A leucine near the end of a helix stood out on the target, a YueH-like protein from Bacillaceae: aromatic side chains from the starting nanobody's loops and framework gathered around it. Everything said here about structures and binding comes from computational prediction, with nothing measured.

The target sequence: MKVRKANIIHNGEEIRNVYIYENKKEEYILVAVPQLEWSKIIKYEEINDKTREHLQNSIAKRSNENIAISLSSKITQWILEM

The starting nanobody: QVQLQESGGGLVQPGGSLRLSCAASGFTDDNYAMYWVRQAPEKGLEWVSTIKINRNRIYYKDSVKGRFTVSRDNAKNTLYLQMNSLKPEDAAQYYCARELYFEGGTIELAYRGQGTQVTVSS

A model of the two together, with the target as the first chain:
Amino acid sequence: MKVRKANIIHNGEEIRNVYIYENKKEEYILVAVPQLEWSKIIKYEEINDKTREHLQNSIAKRSNENIAISLSSKITQWILEM
Amino acid sequence: QVQLQESGGGLVQPGGSLRLSCAASGFTDDNYAMYWVRQAPEKGLEWVSTIKINRNRIYYKDSVKGRFTVSRDNAKNTLYLQMNSLKPEDAAQYYCARELYFEGGTIELAYRGQGTQVTVSS
């Protein structure tokens, strides 16, 4: 499991840690942000040009639009780099 | 230091094929990714595919999946993009890149080549 540092600050709230678990055998990525009580399982086959938007929409249900835009962008970048 | 040069663009008819090349120098044995992105006139950059070096893992933009294939020649440090069944919407300047950044839902590149033009016309 990898821990990524988001360092997102909005209205006095700080999102520090994003937890990323990759299961290469089962071909999925689990992303979790405990501070938001949010997580998502992403299958390798689902990773495409719409991944960021899907993450943004999911995160927005647990936070605000500014955090969702920033966090979805960072997570997508990290998934592609991994 | 990584240097990148794209080639292989040209003019083709719809349904045609092209093979783009990305000559790279300064590659290391590190676990990292390479990207294909494109830009049509007066449009933003559009991510096309990612290949993870050493993991042989490839992701594609949905609309090119099954038509485009990324591959690598390790001996020549060259990344390829085989484009089949080309459509007018594929016409763009194509870039390979070592780093890709997302900014507010759009993408930006650092360390890219000059690009190679793909034109699809009847």

With each chain numbered sequentially, that leucine was target L80, and the nanobody's Y35, W47, T50 and F102 lay against it. CDR2 reached toward target Y44 and M82, the framework met target N48 and D49, and CDR3 rested along the helix. Each mutant carried replacements in the nanobody and was compared with the reference, the best design up to that point.

The first mutant was Y35Q+R57K+L100D. In CDR1, Y35 had touched target L80; in CDR2, R57 had leaned on target Y44; and in CDR3, L100 had grazed target Q77. Predicted affinity decreased sharply. No reliable binding arrangement emerged, perhaps because polar side chains had displaced hydrophobic ones near the helix.

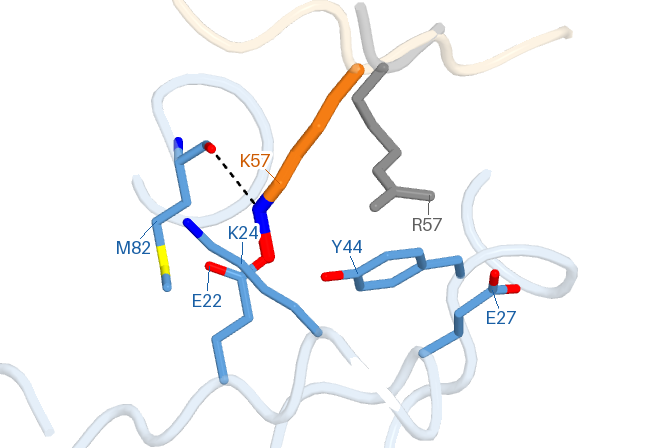
R57K near target E22, E27 and Y44, with the old side chain gray, the new one orange and target residues blue. Dashes in these pictures mark polar contacts in a single prediction; the description keeps to bonds found in a majority of the models.

K52R+G105V changed a CDR2 lysine that hydrogen-bonded to the backbone of target M82 and a CDR3 glycine that skimmed target R52 and S73. This was a better predicted binder and became the reference. The new arginine lay against M82 and bonded to the backbone of target E81, while V105 settled against target R52 and I69. The backbone of neighboring G104 also bonded to target S73. Arginine's reach and valine's added nonpolar surface may both have contributed.

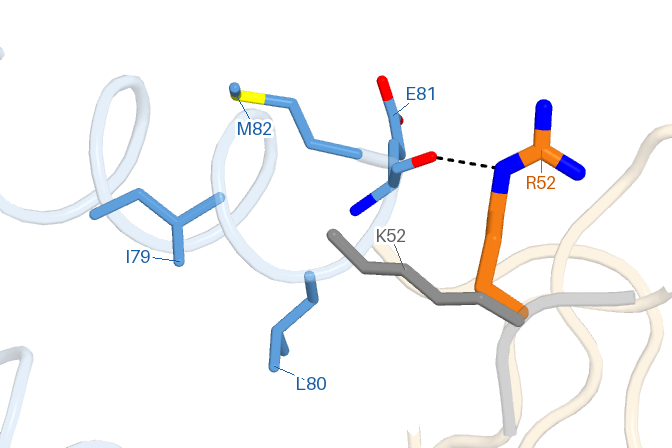
K52R beside target I79, L80, E81 and M82.

R52L+R55I exchanged the CDR2 arginines that bonded to the target backbone at E81 and M82. The pair was computed to be highly unfavorable, and the complex could not be modelled with confidence. Neither new side chain can donate a hydrogen bond, which probably left the target's tail short of partners.

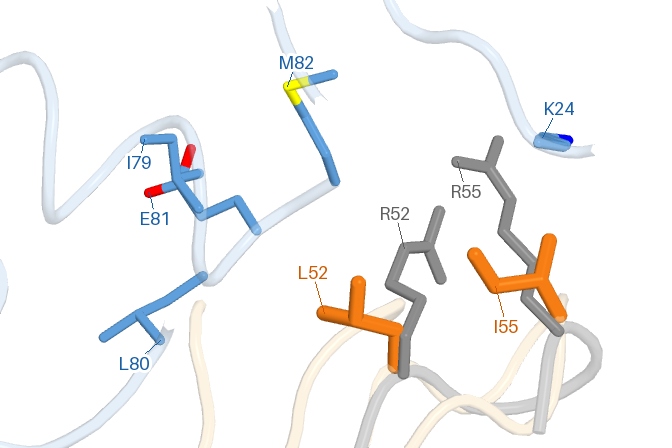
R52L+R55I laid onto the earlier pose, near target K24, E81 and M82.

In R57Y+L100T, the outgoing arginine had formed a salt bridge with target E22 and both packed against and hydrogen-bonded to target Y44, while L100 had only brushed target Q77. The replacements were expected to hurt badly. No dependable pose was found; losing the positive charge beside E22 was one plausible cause.

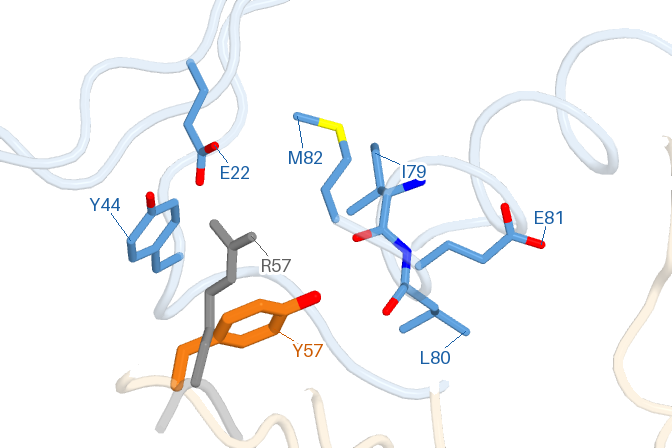
R57Y superimposed on the earlier pose, with target E22, Y44 and M82.

Y35G+F102L removed the ring that lay on target L80 and the CDR3 ring that spanned target R52, S73, T76 and Q77. The result was a far poorer predicted binder. L102 kept the contacts other than target R52 and added backbone hydrogen bonds, but G35 made no lasting contact. The lost aromatic surface likely outweighed the gains.

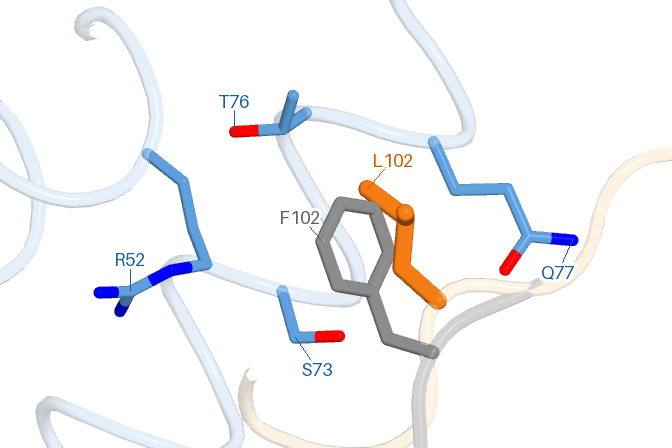
F102L against target R52, S73, T76 and Q77.

A33H+V105M enlarged a CDR1 alanine at the fringe of target L80 and E81, along with the valine on target R52 and I69. Predicted affinity decreased steeply. H33 pressed against E81 and bonded to its backbone, while M105 kept target R52 but lost I69. Flexible methionine may have fitted that patch less well, or histidine may have crowded the helix.

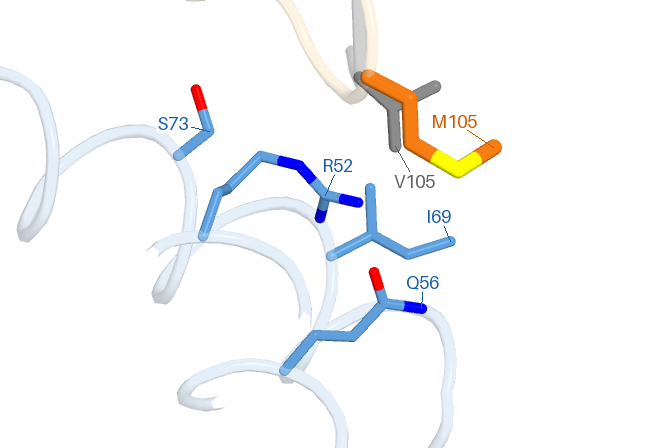
V105M among target R52, Q56, I69 and S73.

T50A+Y59I+Y101N altered CDR2's T50 on target L80 and Y59 on target Y44 and I47, plus CDR3's Y101 at the edge of target Q77. This was predicted to be strongly deleterious. A50 scarcely reached L80, I59 held only I47, and N101 stayed marginal. The smaller side chains probably left the hydrophobic surface poorly covered.

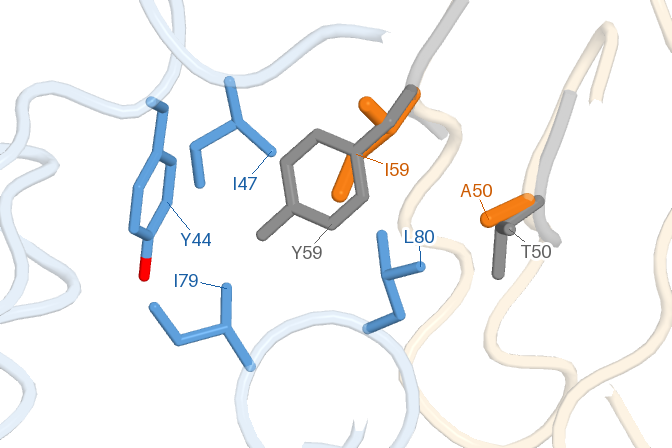
T50A+Y59I with target Y44, I47, I79 and L80.

T50M+R55W+V105Y put bulky groups where threonine had touched target L80, arginine had bonded to target M82, and valine had met target R52 and I69. The combination was computed to be very unfavorable. M50 and Y105 preserved their packing, and Y105 even hydrogen-bonded to target Q56. However, W55 found no stable partner and the nanobody's R57 lost its bond to target Y44, suggesting a disturbed CDR2.

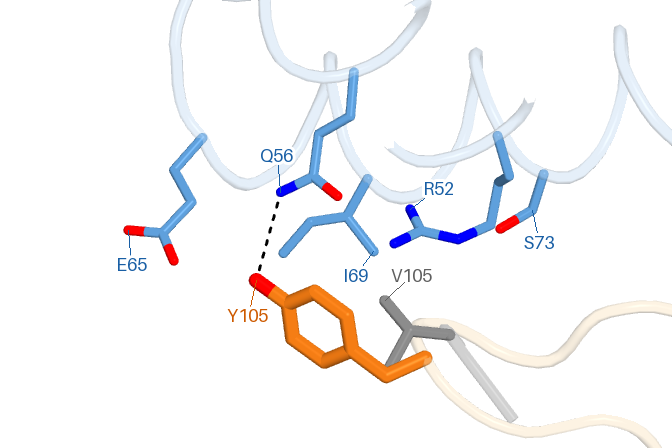
V105Y near target R52, Q56 and I69.

R57S+Y59V+L100I shortened both CDR2 residues that lay on target Y44 and reshaped the leucine just within reach of target Q77. A large decrease in predicted affinity followed. The nanobody had no convincing placement, possibly because serine and valine could neither cover Y44 nor replace the salt bridge to target E22.

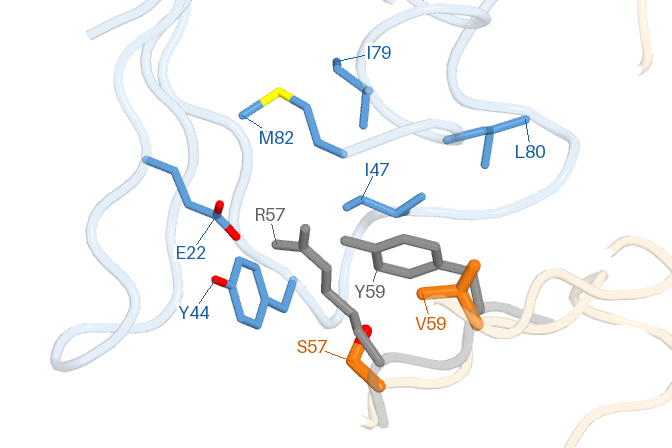
R57S+Y59V beside target E22, Y44 and I47.

Y101Q+F102L changed adjacent CDR3 rings, one skimming target Q77 and the other stretching from there to target R52. It was expected to hurt. Q101 remained peripheral, and L102 stayed on the helix but again missed target R52. The nanobody's W47 and T50 also came off target L80, hinting at a shift in the whole fit.

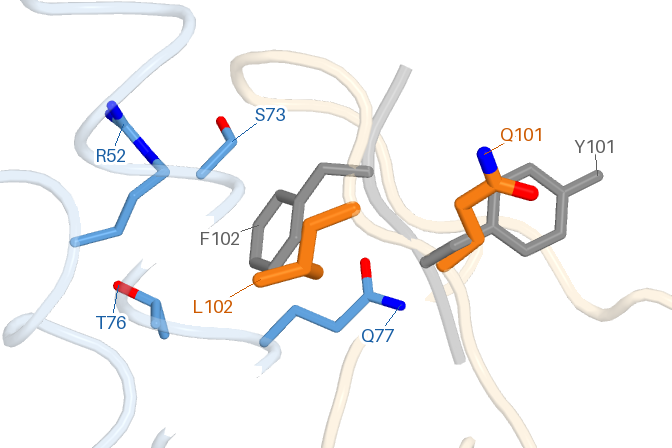
Y101Q+F102L with target R52, S73, T76 and Q77.

I53R+N56G+Y59F replaced two CDR2 residues without persistent contacts and took the hydroxyl off the ring on target Y44 and I47. Predicted affinity increased, and all three replacements were carried forward. F59 now reached target L80 too, R53 grazed target E81 and M82, and G56 stayed clear. The nanobody's R52 gained a salt bridge to target E22 and moved its hydrogen bond to the backbone of target I79. A more hydrophobic ring, a resettled loop or both could have been responsible.

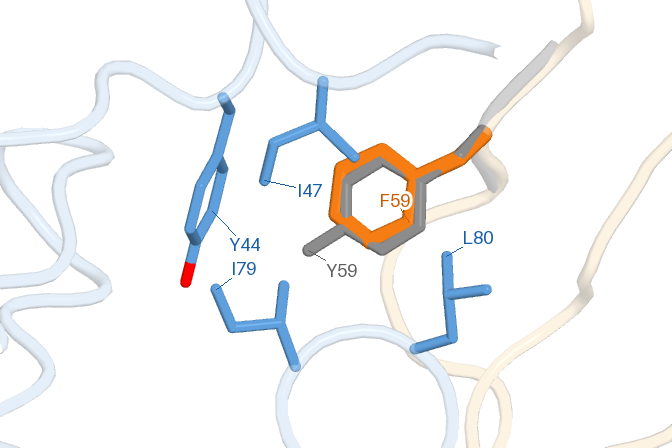
Y59F among target Y44, I47, I79 and L80.

F59Y+E108L restored the hydroxyl to the ring on target Y44, I47 and L80 and replaced a CDR3 glutamate with no regular partner. This mutant was a much poorer predicted binder. With no trustworthy pose, an awkwardly placed hydroxyl could not be distinguished from an indirect effect on CDR3.

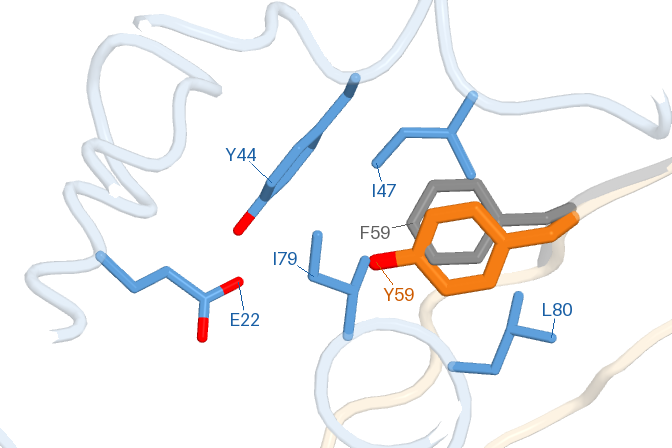
F59Y laid onto the earlier pose, near target Y44, I47 and L80.

R52V+V105H replaced the arginine that engaged target E22, I79 and M82 and the valine on target R52 and I69. It was predicted to be severely deleterious, and no clear complex formed in the model. As with leucine earlier, valine at position 52 offered neither charge nor side-chain hydrogen bonds, a likely part of the cost.

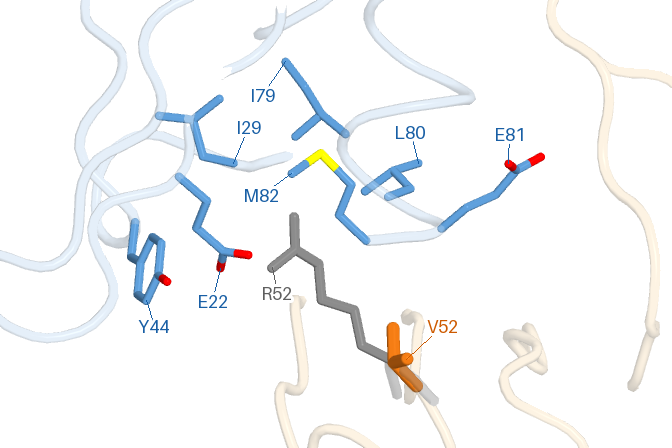
R52V superimposed on the earlier pose, with target E22, I79 and M82.

V105G+A110D removed the side chain resting on target R52 and I69 and added charge at a CDR3 position away from the interface. Predicted affinity decreased. G105 only brushed those partners, and neighboring G104 lost its bond to target S73, consistent with valine helping to seat the loop.

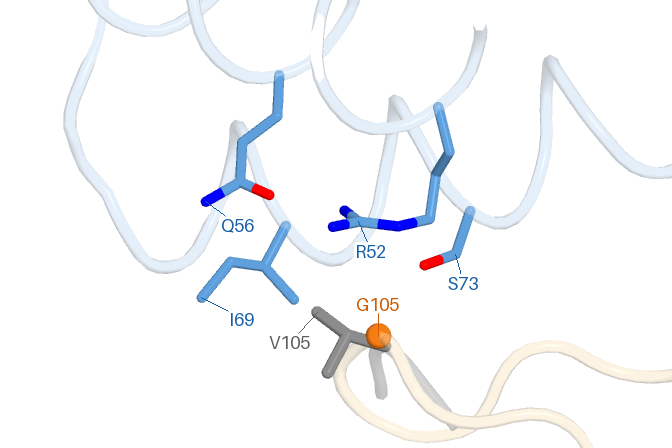
V105G near target R52, I69 and S73.

Y101R+G104A changed the tyrosine bordering target Q77 and the glycine whose backbone bonded to target S73. The pair was predicted to be roughly neutral and was not kept. R101 remained marginal and A104 retained the bond, presumably because it needed no particular side chain. V105 lost target I69, so that contact alone seemed dispensable.

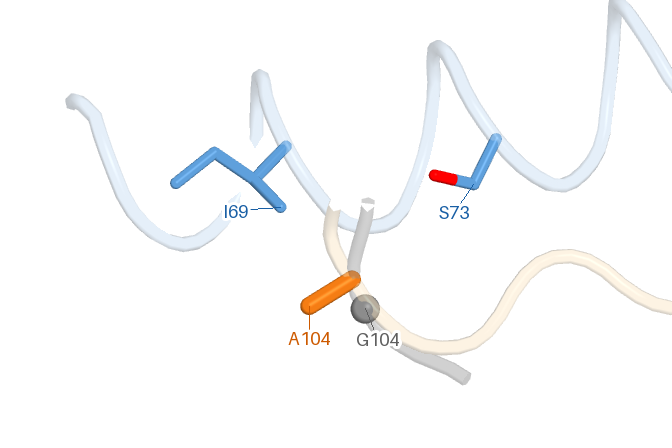
G104A beside target I69 and S73.

E99G+I107L involved two CDR3 residues with no sustained hold on the target. The change was computed to be favorable, giving a new reference. Neither new residue made a stable contact. Elsewhere, Y35 regained target L80 and D62 bonded to target N48, while F59 left L80 and F102 left target Q77. These trades did not clearly explain the gain.

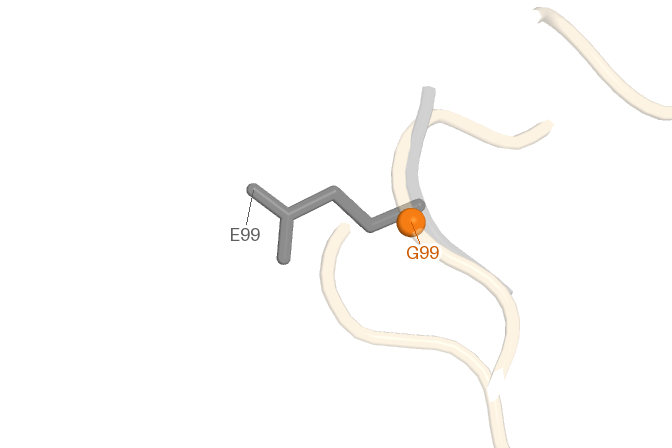
E99G, with no target residue close enough to be drawn.

Y35R+R57L replaced the ring on target L80 and the arginine that lay on target Y44 and by now paired with target E27. It was expected to hurt greatly. R35 formed a salt bridge with target E81 but left L80, while L57 kept Y44 without the E27 pairing. The new charge pair apparently could not repay those losses.

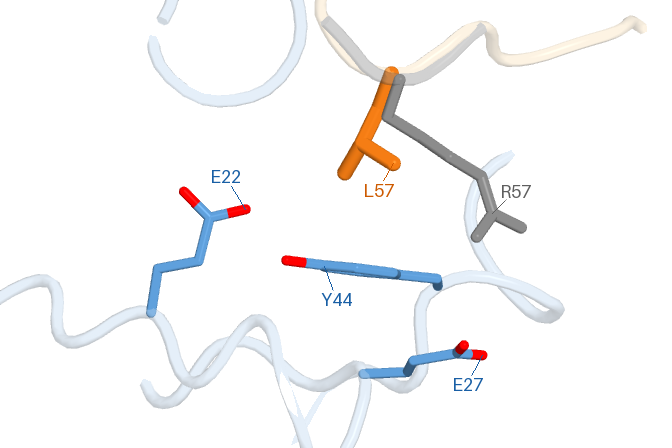
R57L with target E22, E27 and Y44.

Y35L+T50W shrank one nanobody neighbor of target L80 and enlarged another. It made a poorer predicted binder. W50 lay against L80 and bonded to its backbone, but L35 lost steady contact and framework W47 slipped off L80. The added tryptophan may have displaced existing packing.

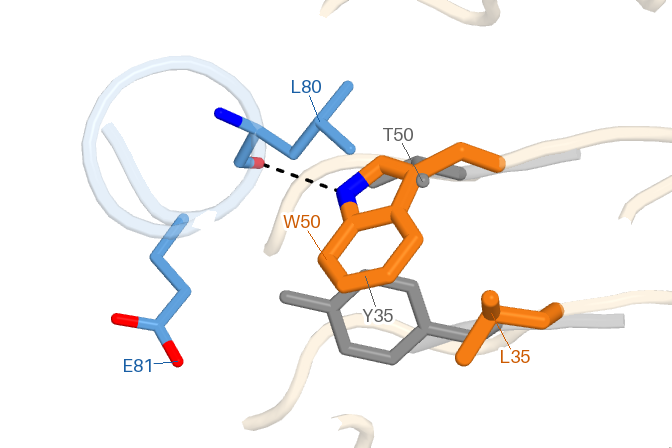
Y35L+T50W beside target L80 and E81.

F59Y+F102Y added hydroxyls to the ring on target Y44 and I47 and the ring on target R52, S73 and T76. This was computed to be unfavorable. Y102 kept its contacts, whereas Y59 lost Y44 and the nanobody's R52 lost its bond to target I79. That pointed toward position 59, although it was never changed alone.

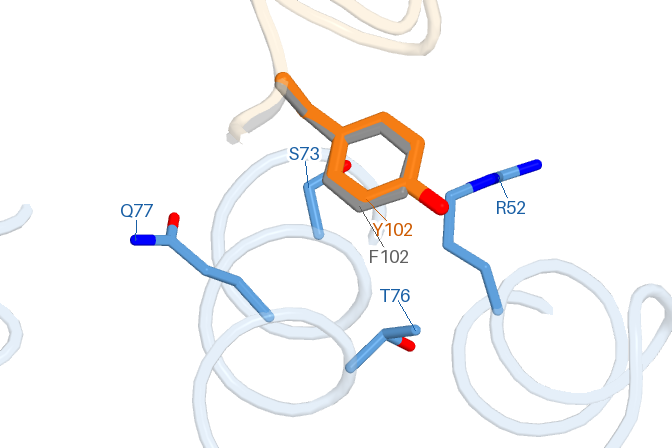
F102Y against target R52, S73, T76 and Q77.

The best design overall carried K52R+I53R+N56G+Y59F+E99G+G105V+I107L and was a far better predicted binder than the starting nanobody.

Its sequence: QVQLQESGGGLVQPGGSLRLSCAASGFTDDNYAMYWVRQAPEKGLEWVSTIRRNRGRIFYKDSVKGRFTVSRDNAKNTLYLQMNSLKPEDAAQYYCARGLYFEGVTLELAYRGQGTQVTVSS

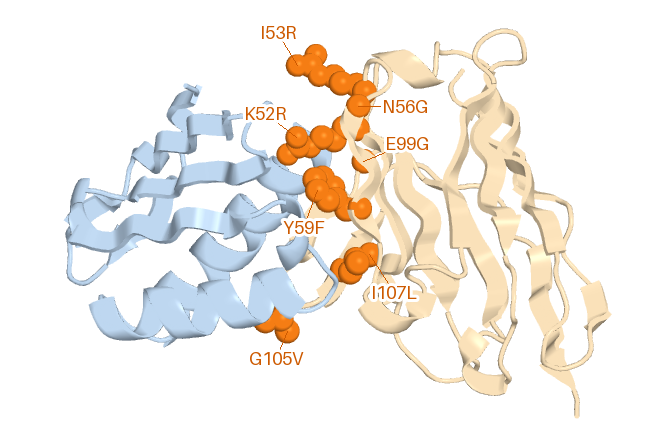
The whole final complex, with the target pale blue, the nanobody pale orange and side chains that differ from the start as orange spheres.

The predictions favored a binder that enclosed target L80 with Y35, W47 and a compact T50, and laid F59 across target Y44 and I47. Beside that hydrophobic center, they favored arginines at nanobody positions 52 and 57, long enough to pack while pairing with target E22 and E27. In CDR3, aromatic F102 and small, branched V105 covered the helical face around target R52, I69, S73 and T76, supported by a backbone bond from position 104. Framework K61 and D62 met target N48 and D49, but were never varied.

Because replacements came in groups, each individual preference remained an inference. The patterns to avoid were removing either of those arginines, shrinking the rings at 35, 59 or 102, restoring the hydroxyl at 59, and adding bulk at 50 or 105. Extra hydrogen bonds or salt bridges generally brought no predicted benefit when those side chains were given up to make them.